# Designing a minibinder against a DUF1652 domain-containing protein

The target is a DUF1652 domain-containing protein from Methylotenera.

Target sequence: MKTNKALENVTSNQASCLRILLSKNESGQIVFCENCNVAELELGAISVRIEAGTLPILKRLLADAVTRLALYEQEKAIFARESPLYPSMH

Starting binder sequence: NLKNPKSNQDIIDYIREFGEREIRRVMRRVGPKSKLKITLEAFEDSKGDVRIRIDIFNATERELILALALVAKVAAAAKEAMRRLRQN

Structure prediction before any mutation:
């Protein structure tokens, strides 16, 4: 009847239920489940589970997005200098 | 549209329906030959907080972009529903 008692003590008892903390910050954490070969991204109220092999793909996607956002913000700043309110380009 | 949530269960029911609809939209777009699998669970944890779990398996790189867009939509819908519950 009681099937989910002190399961939160898993780190002291069972290697088969091993959860490994990979990363943590103010925004969330990423935990690896060795049995499932799954990474769980815990982001506030939402968690997303993906195969661990998907992590490098996600990393590349995020890195590209950060780069593109930086270029967008730089381009926007240049446009503001070239507007009639800021005629001096050089 | 969740206009007037009265409890966490209202949010959970709404997110399940919203998520299922968004998953169907993605699966239609990727087509019947895709091995992509997306599932969504919404529940109340032992502390009384609403939790949402989204599993994304067998995604190609292109399919991962669609799946992450779905995650963002669910997150926005959940945030808004929780905000409205606090106001009630």
């Amino acid at each position: 009847m009681k099937t989910n008692k002190a399961l939160e003590n898993v780190t002291s008892n069972q290697a088969s239920c091993l959860r490994i903390l990979l990363s943590k910050n103010e925004s969330g954490q990423i935990v690896f489940c060795e049995n499932c070969n799954v990474a769980e991204l815990e982001l506030g109220a939402i968690s997303v589970r993906i195969e661990a092999g998907t992590l490098p793909i996600l990393k590349r996607l995020l890195a590209d997005a950060v780069t593109r956002l930086a270029l967008y913000e730089q381009e926007k700043a240049i446009f503001a200098r070239e507007s009639p309110l800021y005629p001096s380009m050089h | 549209n969740l206009k007037n949530p009265k409890s966490n269960q209202d949010i959970i029911d709404y997110i399940r329906e919203f998520g299922e609809r968004e998953i169907r939209r993605v699966m239609r777009r990727v087509g019947p030959k895709s091995k992509l699998k997306i599932t969504l669970e919404a529940f109340e944890d032992s502390k009384g907080d609403v939790r949402i779990r989204i599993d994304i398996f067998n995604a190609t790189e292109r399919e991962l972009i669609l799946a992450l867009a779905l995650v963002a939509k669910v997150a926005a819908a959940a945030k808004e529903a929780m905000r409205r519950l606090r106001q009630n």

All structures and binding effects here come from computation rather than measurement.

## The binder's helix, strand and connecting loop

Trial 1 changes isoleucine 65 to valine in the binder's second helix, where Ile65 has no consistent contact with the target. How would you describe the predicted impact on binding?

Result: Negligible, most likely. Val65 rests against the target's Leu61, but trading one branched, nonpolar side chain for a smaller one seems to matter little. The starting design remains the current lead.

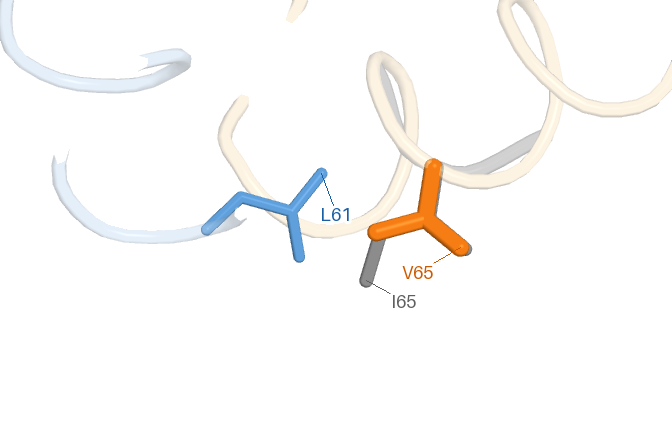
Isoleucine 65 to valine beside the target's Leu61, with the old side chain in gray, the new one in orange and target residues in blue. Each close-up shows one of several predicted models, with close polar atoms joined by dashes; the text goes by what most predictions agree on, which may be fewer bonds.

Trial 2 changes isoleucine 52 to valine and asparagine 58 to methionine. Ile52, in the binder's second strand, makes backbone hydrogen bonds with the target's Ala45 and Ser47 and packs against its Ile46. Asn58, in the following loop, hydrogen-bonds through the backbone to the target's Glu51. Is this variant predicted to be a stronger or weaker binder than the current lead?

Result: Neither, about on par with it. All those contacts persist, and the binder's Ala75 now meets the target's Ile46. Backbone hydrogen bonds can survive a change of side chain, which may explain the tolerance. Neither mutation is kept.

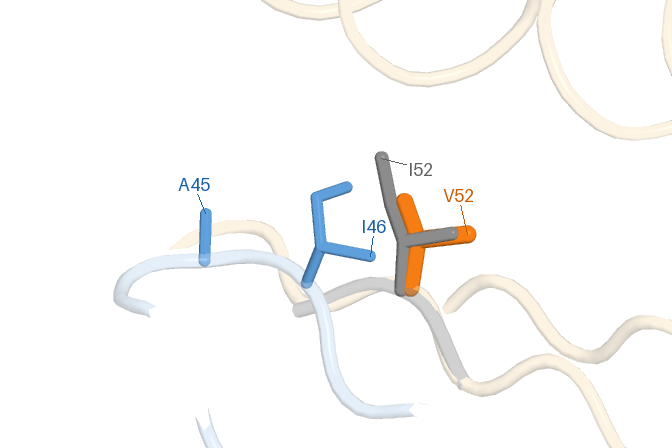
Isoleucine 52 to valine, with the target's Ala45 and Ile46.

Trial 3 changes glutamate 61 to isoleucine. This binder loop residue lies against Ile57 in the target's helix. What's the verdict?

Result: Unfavourable, with weaker predicted binding. The variant cannot be placed reliably on the target, so its contacts are unknown. Glutamate can offer its carbon stem to a nonpolar neighbour while its charged tip stays in water, and isoleucine may suit such a spot less well. Glu61 stays.

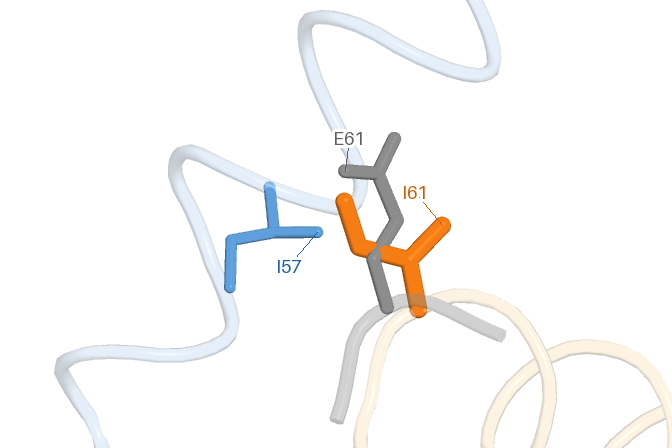
Glutamate 61 to isoleucine, with the target's Ile57.

Trial 4 changes phenylalanine 57 to isoleucine and leucine 64 to isoleucine. Phe57, at the end of the binder's strand, packs against the target's Val38, Ile50 and Glu51. Leu64, in the binder's helix, touches the target's Thr54 and Ile57. Can you identify the impact on predicted binding strength?

Result: It decreases, and no dependable binding arrangement emerges. Losing the broad aromatic ring could cost packing, as could moving the branch point of residue 64 closer to the backbone. The blame cannot be divided between the mutations, and both are dropped.

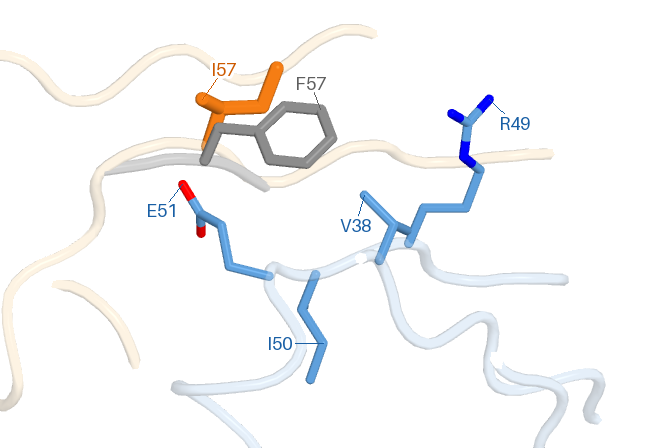
Phenylalanine 57 to isoleucine, with the variant overlaid on the earlier design's pose beside the target's Val38, Arg49, Ile50 and Glu51.

## The middle of the paired strand

Trial 5 changes isoleucine 54 to methionine and isoleucine 56 to tryptophan. The backbone of the binder's Ile54 pairs with the target's Ser47 and Arg49. Ile56 also makes a backbone hydrogen bond with Arg49, and it packs against the target's Val48. Could these mutations weaken the modelled interaction?

Result: Yes, they likely weaken it, and the binder's position becomes uncertain. Tryptophan may be too bulky beside the target's Val48, though methionine could also contribute. Both isoleucines stay.

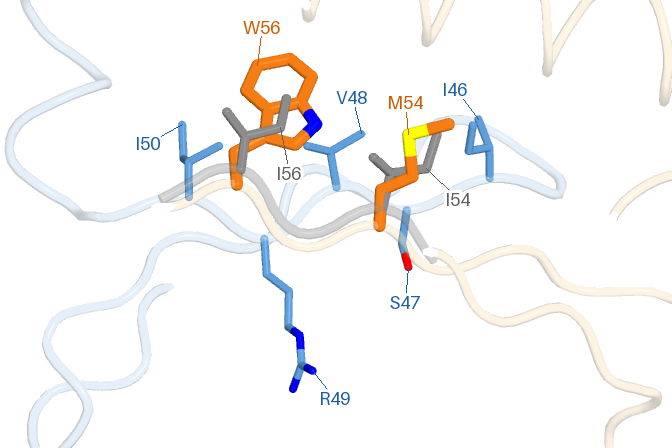
Isoleucine 56 to tryptophan and isoleucine 54 to methionine, with the target's strand from Ile46 to Ile50.

Trial 6 changes only isoleucine 54 to aspartate, at the binder position whose backbone pairs with the target's Ser47 and Arg49. How would you describe the predicted impact on binding?

Result: Negative, most likely, with no trustworthy pose. Even a residue that binds through its backbone depends on its side chain. Aspartate is a poor strand former and would bring a charge close to the target's nonpolar Ile46 and Val48, either of which could disturb the pairing. It is not kept.

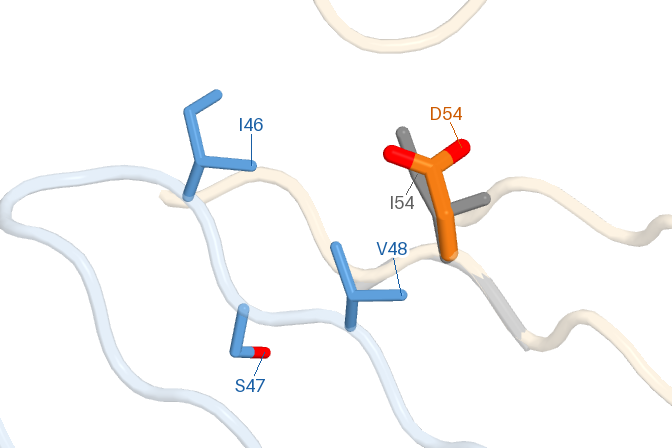
Isoleucine 54 to aspartate, with the target's Ile46, Ser47 and Val48.

Trial 7 changes isoleucine 56 to threonine. The binder's Ile56 covers the target's Val48 and shares a backbone hydrogen bond with its Arg49. Is this variant predicted to bind more strongly or more weakly than the current lead?

Result: More weakly, and where it would sit is unclear. Threonine keeps the branched shape that suits strands but is smaller and carries a hydroxyl, so the loss probably reflects poorer nonpolar packing. Ile56 stays.

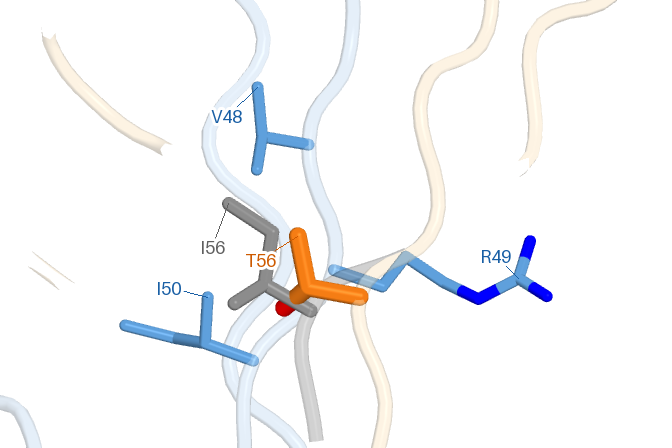
Isoleucine 56 to threonine, with the target's Val48, Arg49 and Ile50.

Trial 8 changes isoleucine 54 to aspartate and isoleucine 56 to aspartate. Between them, these binder residues pair with the target's Ser47 and Arg49 and pack against its Val48. What's the verdict?

Result: Strongly unfavourable, with much weaker predicted binding and no reliable pose. Alternate residues of a strand point the same way, so two negative charges probably crowd onto one nonpolar face. The drop is larger than with Asp54 alone, and the starting design is still the current lead.

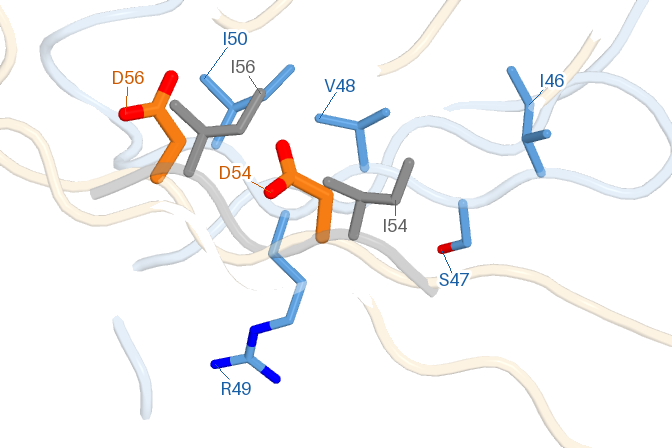
Isoleucines 54 and 56 each changed to aspartate, with the target's strand from Ile46 to Ile50.

## The helix face and the strand's charged side

Trial 9 changes leucine 68 to isoleucine in the binder's helix. Leu68 only grazes the target's Leu58 and Leu61. What is the impact on predicted binding strength?

Result: It is essentially unaffected. Ile68 packs against the target's Leu58, but a side chain of the same size probably buries little extra surface. The mutation is not carried forward.

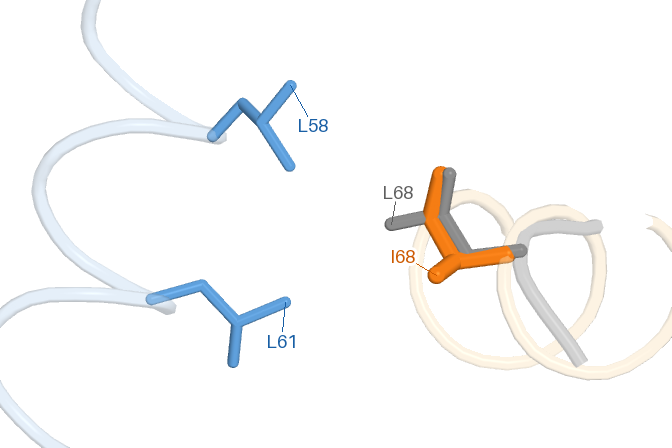
Leucine 68 to isoleucine, with the target's Leu58 and Leu61.

Trial 10 changes aspartate 55 to glutamate. Asp55, in the binder's strand, lies against the target's Arg49 and forms a salt bridge with it. Could this weaken the modelled interaction?

Result: Unlikely; it should stay similar. Glu55 keeps both the packing and the salt bridge, presumably because the flexible arginine accommodates the longer acid. Asp55 stays.

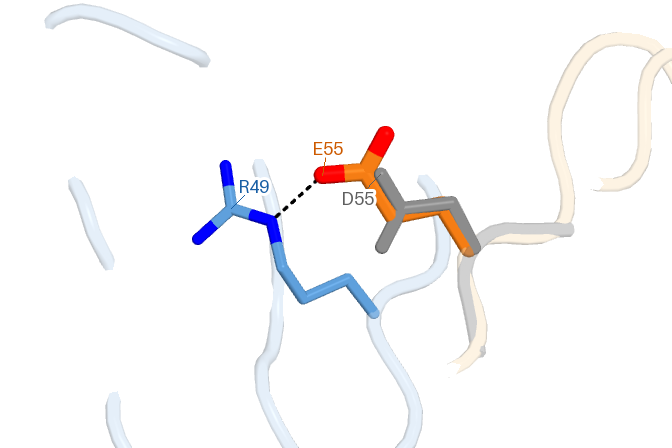
Aspartate 55 to glutamate, with the target's Arg49.

Trial 11 changes leucine 68 to tryptophan, at the binder helix position that just brushes the target's Leu58 and Leu61. How would you describe the predicted impact on binding?

Result: Positive, most likely. Trp68 packs against Val48 in the target's strand as well as Leu58 and Leu61 in its helix, and the binder's Leu64 now reaches the target's Leu58 too. The large ring system appears to fill a nonpolar space that leucine and isoleucine leave partly empty. This variant becomes the current lead.

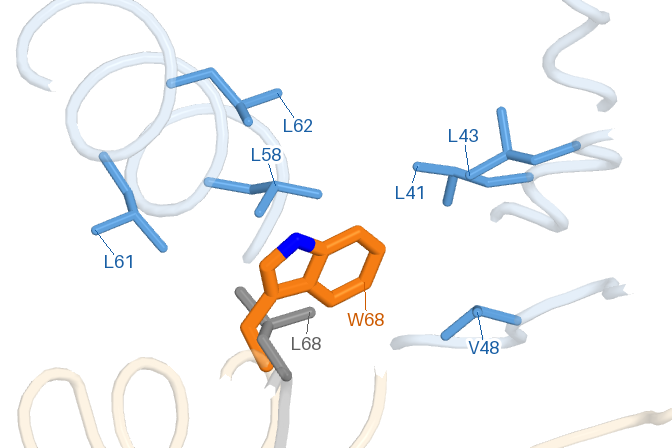
Leucine 68 to tryptophan, with the target's Leu41, Leu43, Val48, Leu58, Leu61 and Leu62.

Trial 12 changes leucine 64 to aspartate. In the current lead, the binder's Leu64 packs against the target's Thr54, Ile57 and Leu58. Is this variant predicted to be a stronger or weaker binder?

Result: Weaker. Asp64 makes only glancing contact with the target's Thr54 and Ile57 and none with Leu58. A short, charged side chain is probably a poor cover for this largely nonpolar patch, and a new contact between the binder's Trp68 and the target's Leu41 does not compensate. Leu64 stays.

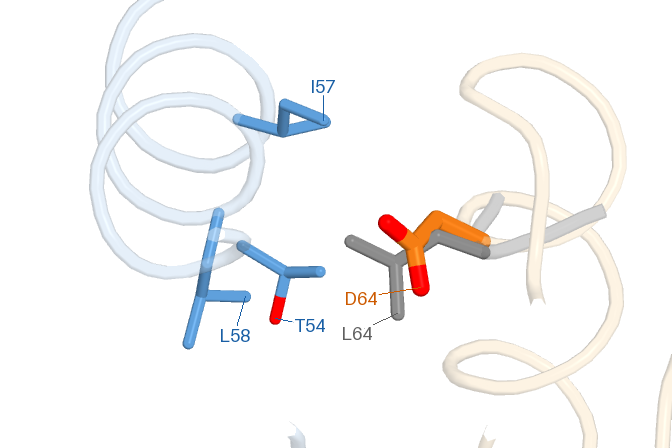
Leucine 64 to aspartate, with the target's Thr54, Ile57 and Leu58.

## Along the strand and into the helix

Trial 13 changes arginine 53 to valine and asparagine 58 to glycine. The binder's Arg53 lies against the target's Arg49, putting two positive charges close together, while Asn58 makes a backbone hydrogen bond to the target's Glu51. What's the verdict?

Result: Favourable: predicted binding improves. Val53 still packs against the target's Arg49, now without the like charge, and Gly58 keeps the hydrogen bond. Relief of repulsion is a plausible reason, but glycine may also ease the loop's geometry, and neither mutation is tested alone. Both join Trp68 in the current lead.

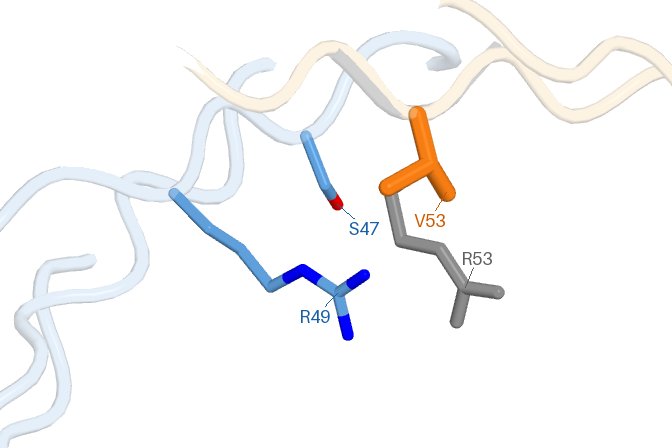
Arginine 53 to valine, with the target's Ser47 and Arg49.

Trial 14 changes phenylalanine 57 to tryptophan. The binder's Phe57 rests on the target's Val38, Ile50 and Glu51. How does predicted binding strength respond?

Result: It is about the same. Trp57 keeps those three contacts and adds the target's Arg49, which suggests that the site has room for a larger ring but that phenylalanine already covers what matters. Phe57 stays.

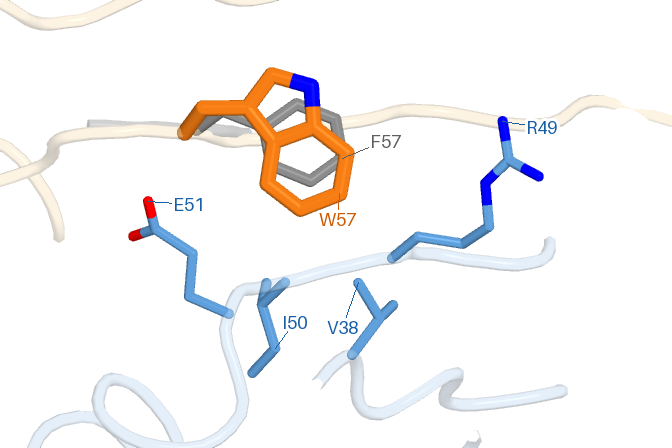
Phenylalanine 57 to tryptophan, with the target's Val38, Arg49, Ile50 and Glu51.

Trial 15 changes isoleucine 65 to proline, near the start of the binder's second helix. In the current lead, Ile65 packs against the target's Leu61. Could this weaken the modelled interaction?

Result: Unlikely; it should strengthen it. Pro65 touches the same target residue, so the contacts do not explain the gain. Proline usually disrupts the middle of a helix but can fit its first turn, and here it may steady the backbone or adjust its angle. Pro65 enters the current lead.

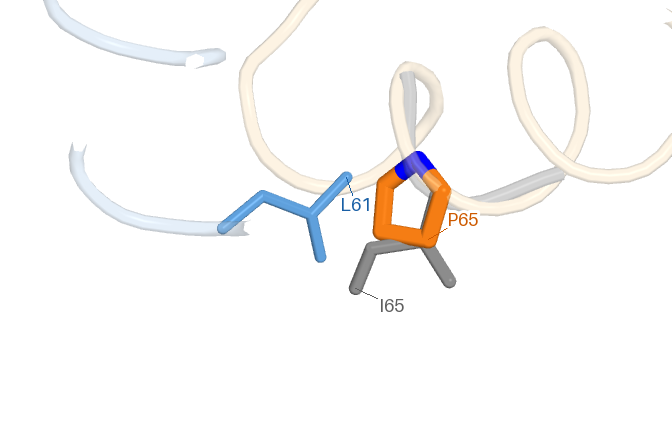
Isoleucine 65 to proline, with the target's Leu61.

Trial 16 changes aspartate 55 to glutamate again, now in a binder carrying Val53, Gly58, Pro65 and Trp68. Asp55 still packs against the target's Arg49 and forms a salt bridge with it. How would you describe the predicted impact?

Result: Negligible, most likely. Glu55 preserves both interactions, although the binder's Ile56 loses its packing against the target's Val48. Either acid seems adequate, and Asp55 is retained.

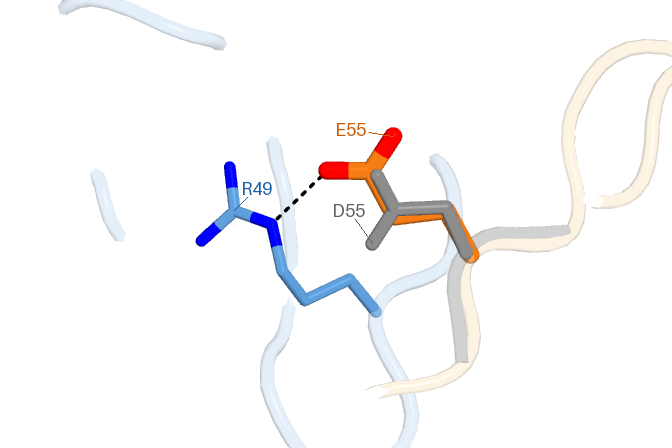
Aspartate 55 to glutamate, with the target's Arg49.

Trial 17 changes arginine 51 to glutamine and isoleucine 54 to phenylalanine, both in the binder's strand. Arg51 hydrogen-bonds to the backbone of the target's Gly44, and Ile54 pairs with the target's Ser47 and Arg49. Is this variant predicted to be stronger or weaker than the current lead?

Result: Neither, about on par with it. Gln51 loses the hydrogen bond and only skims the target's Gly44 and Ala45. Phe54 keeps the backbone pairing and adds packing against the target's Ile46 and Val48, while the binder's Val53 and Ala75 gain contacts with the target's Ser47 and Ile46, respectively. A loss and a gain may cancel, or both may be minor. Neither mutation is kept.

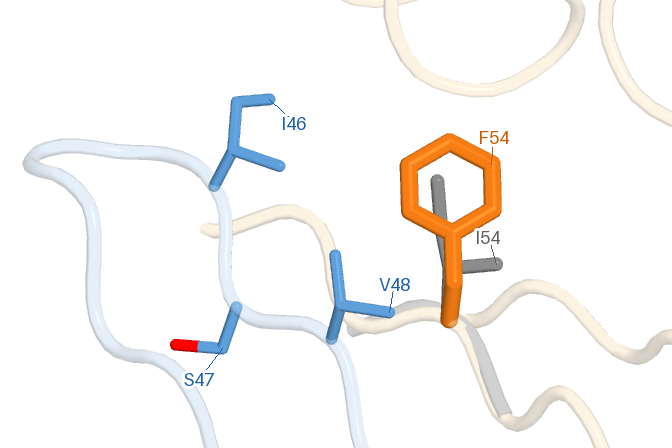
Isoleucine 54 to phenylalanine, with the target's Ile46, Ser47 and Val48.

## What the target wants from a binder

The best design overall comes from trial 15. It carries arginine 53 to valine, asparagine 58 to glycine, isoleucine 65 to proline and leucine 68 to tryptophan. It is predicted to bind far better than the starting design, and its interface is modelled with confidence.

Final binder sequence: NLKNPKSNQDIIDYIREFGEREIRRVMRRVGPKSKLKITLEAFEDSKGDVRIVIDIFGATERELPLAWALVAKVAAAAKEAMRRLRQN

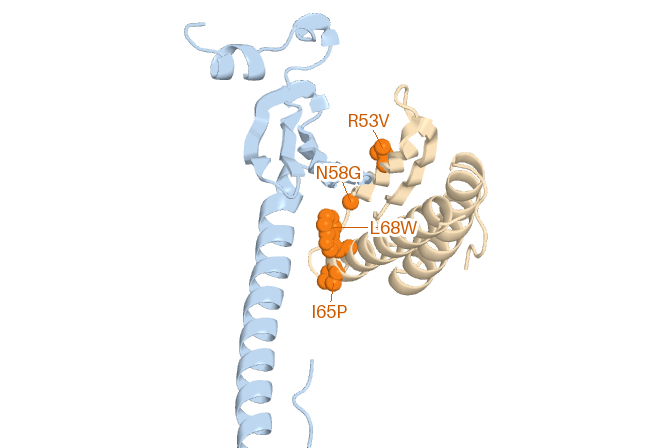
The whole final complex, with the target in pale blue, the binder in pale orange and the side chains that differ from the start as orange spheres.

The predictions favour a binder strand that pairs, through the backbones of residues 52, 54 and 56, with the target's Ala45, Ser47 and Arg49. Nonpolar side chains suit these binder positions, with isoleucine the best supported choice at 56. An aromatic ring at binder position 57 covers the target's Val38, Ile50 and Glu51. Opposite the target's Arg49, the favoured arrangement is either acid at 55 and a neutral valine at 53, though valine's predicted benefit is seen only together with Gly58.

On the helix side, the predictions favour nonpolar cover for the target's Val48, Ile57, Leu58 and Leu61. That means leucine at binder position 64 and a large aromatic at 68, supported by Pro65 and Val71. Glutamate suits binder loop position 61, where in the final design it both touches the target's Ile57 and forms a salt bridge with its Arg60.

The predictions argue against aspartate at binder positions 54 or 64, threonine at 56, isoleucine at 61 and, above all, aspartates at both 54 and 56. Met54 with Trp56 and Ile57 with Ile64 are also disfavoured, though only as pairs.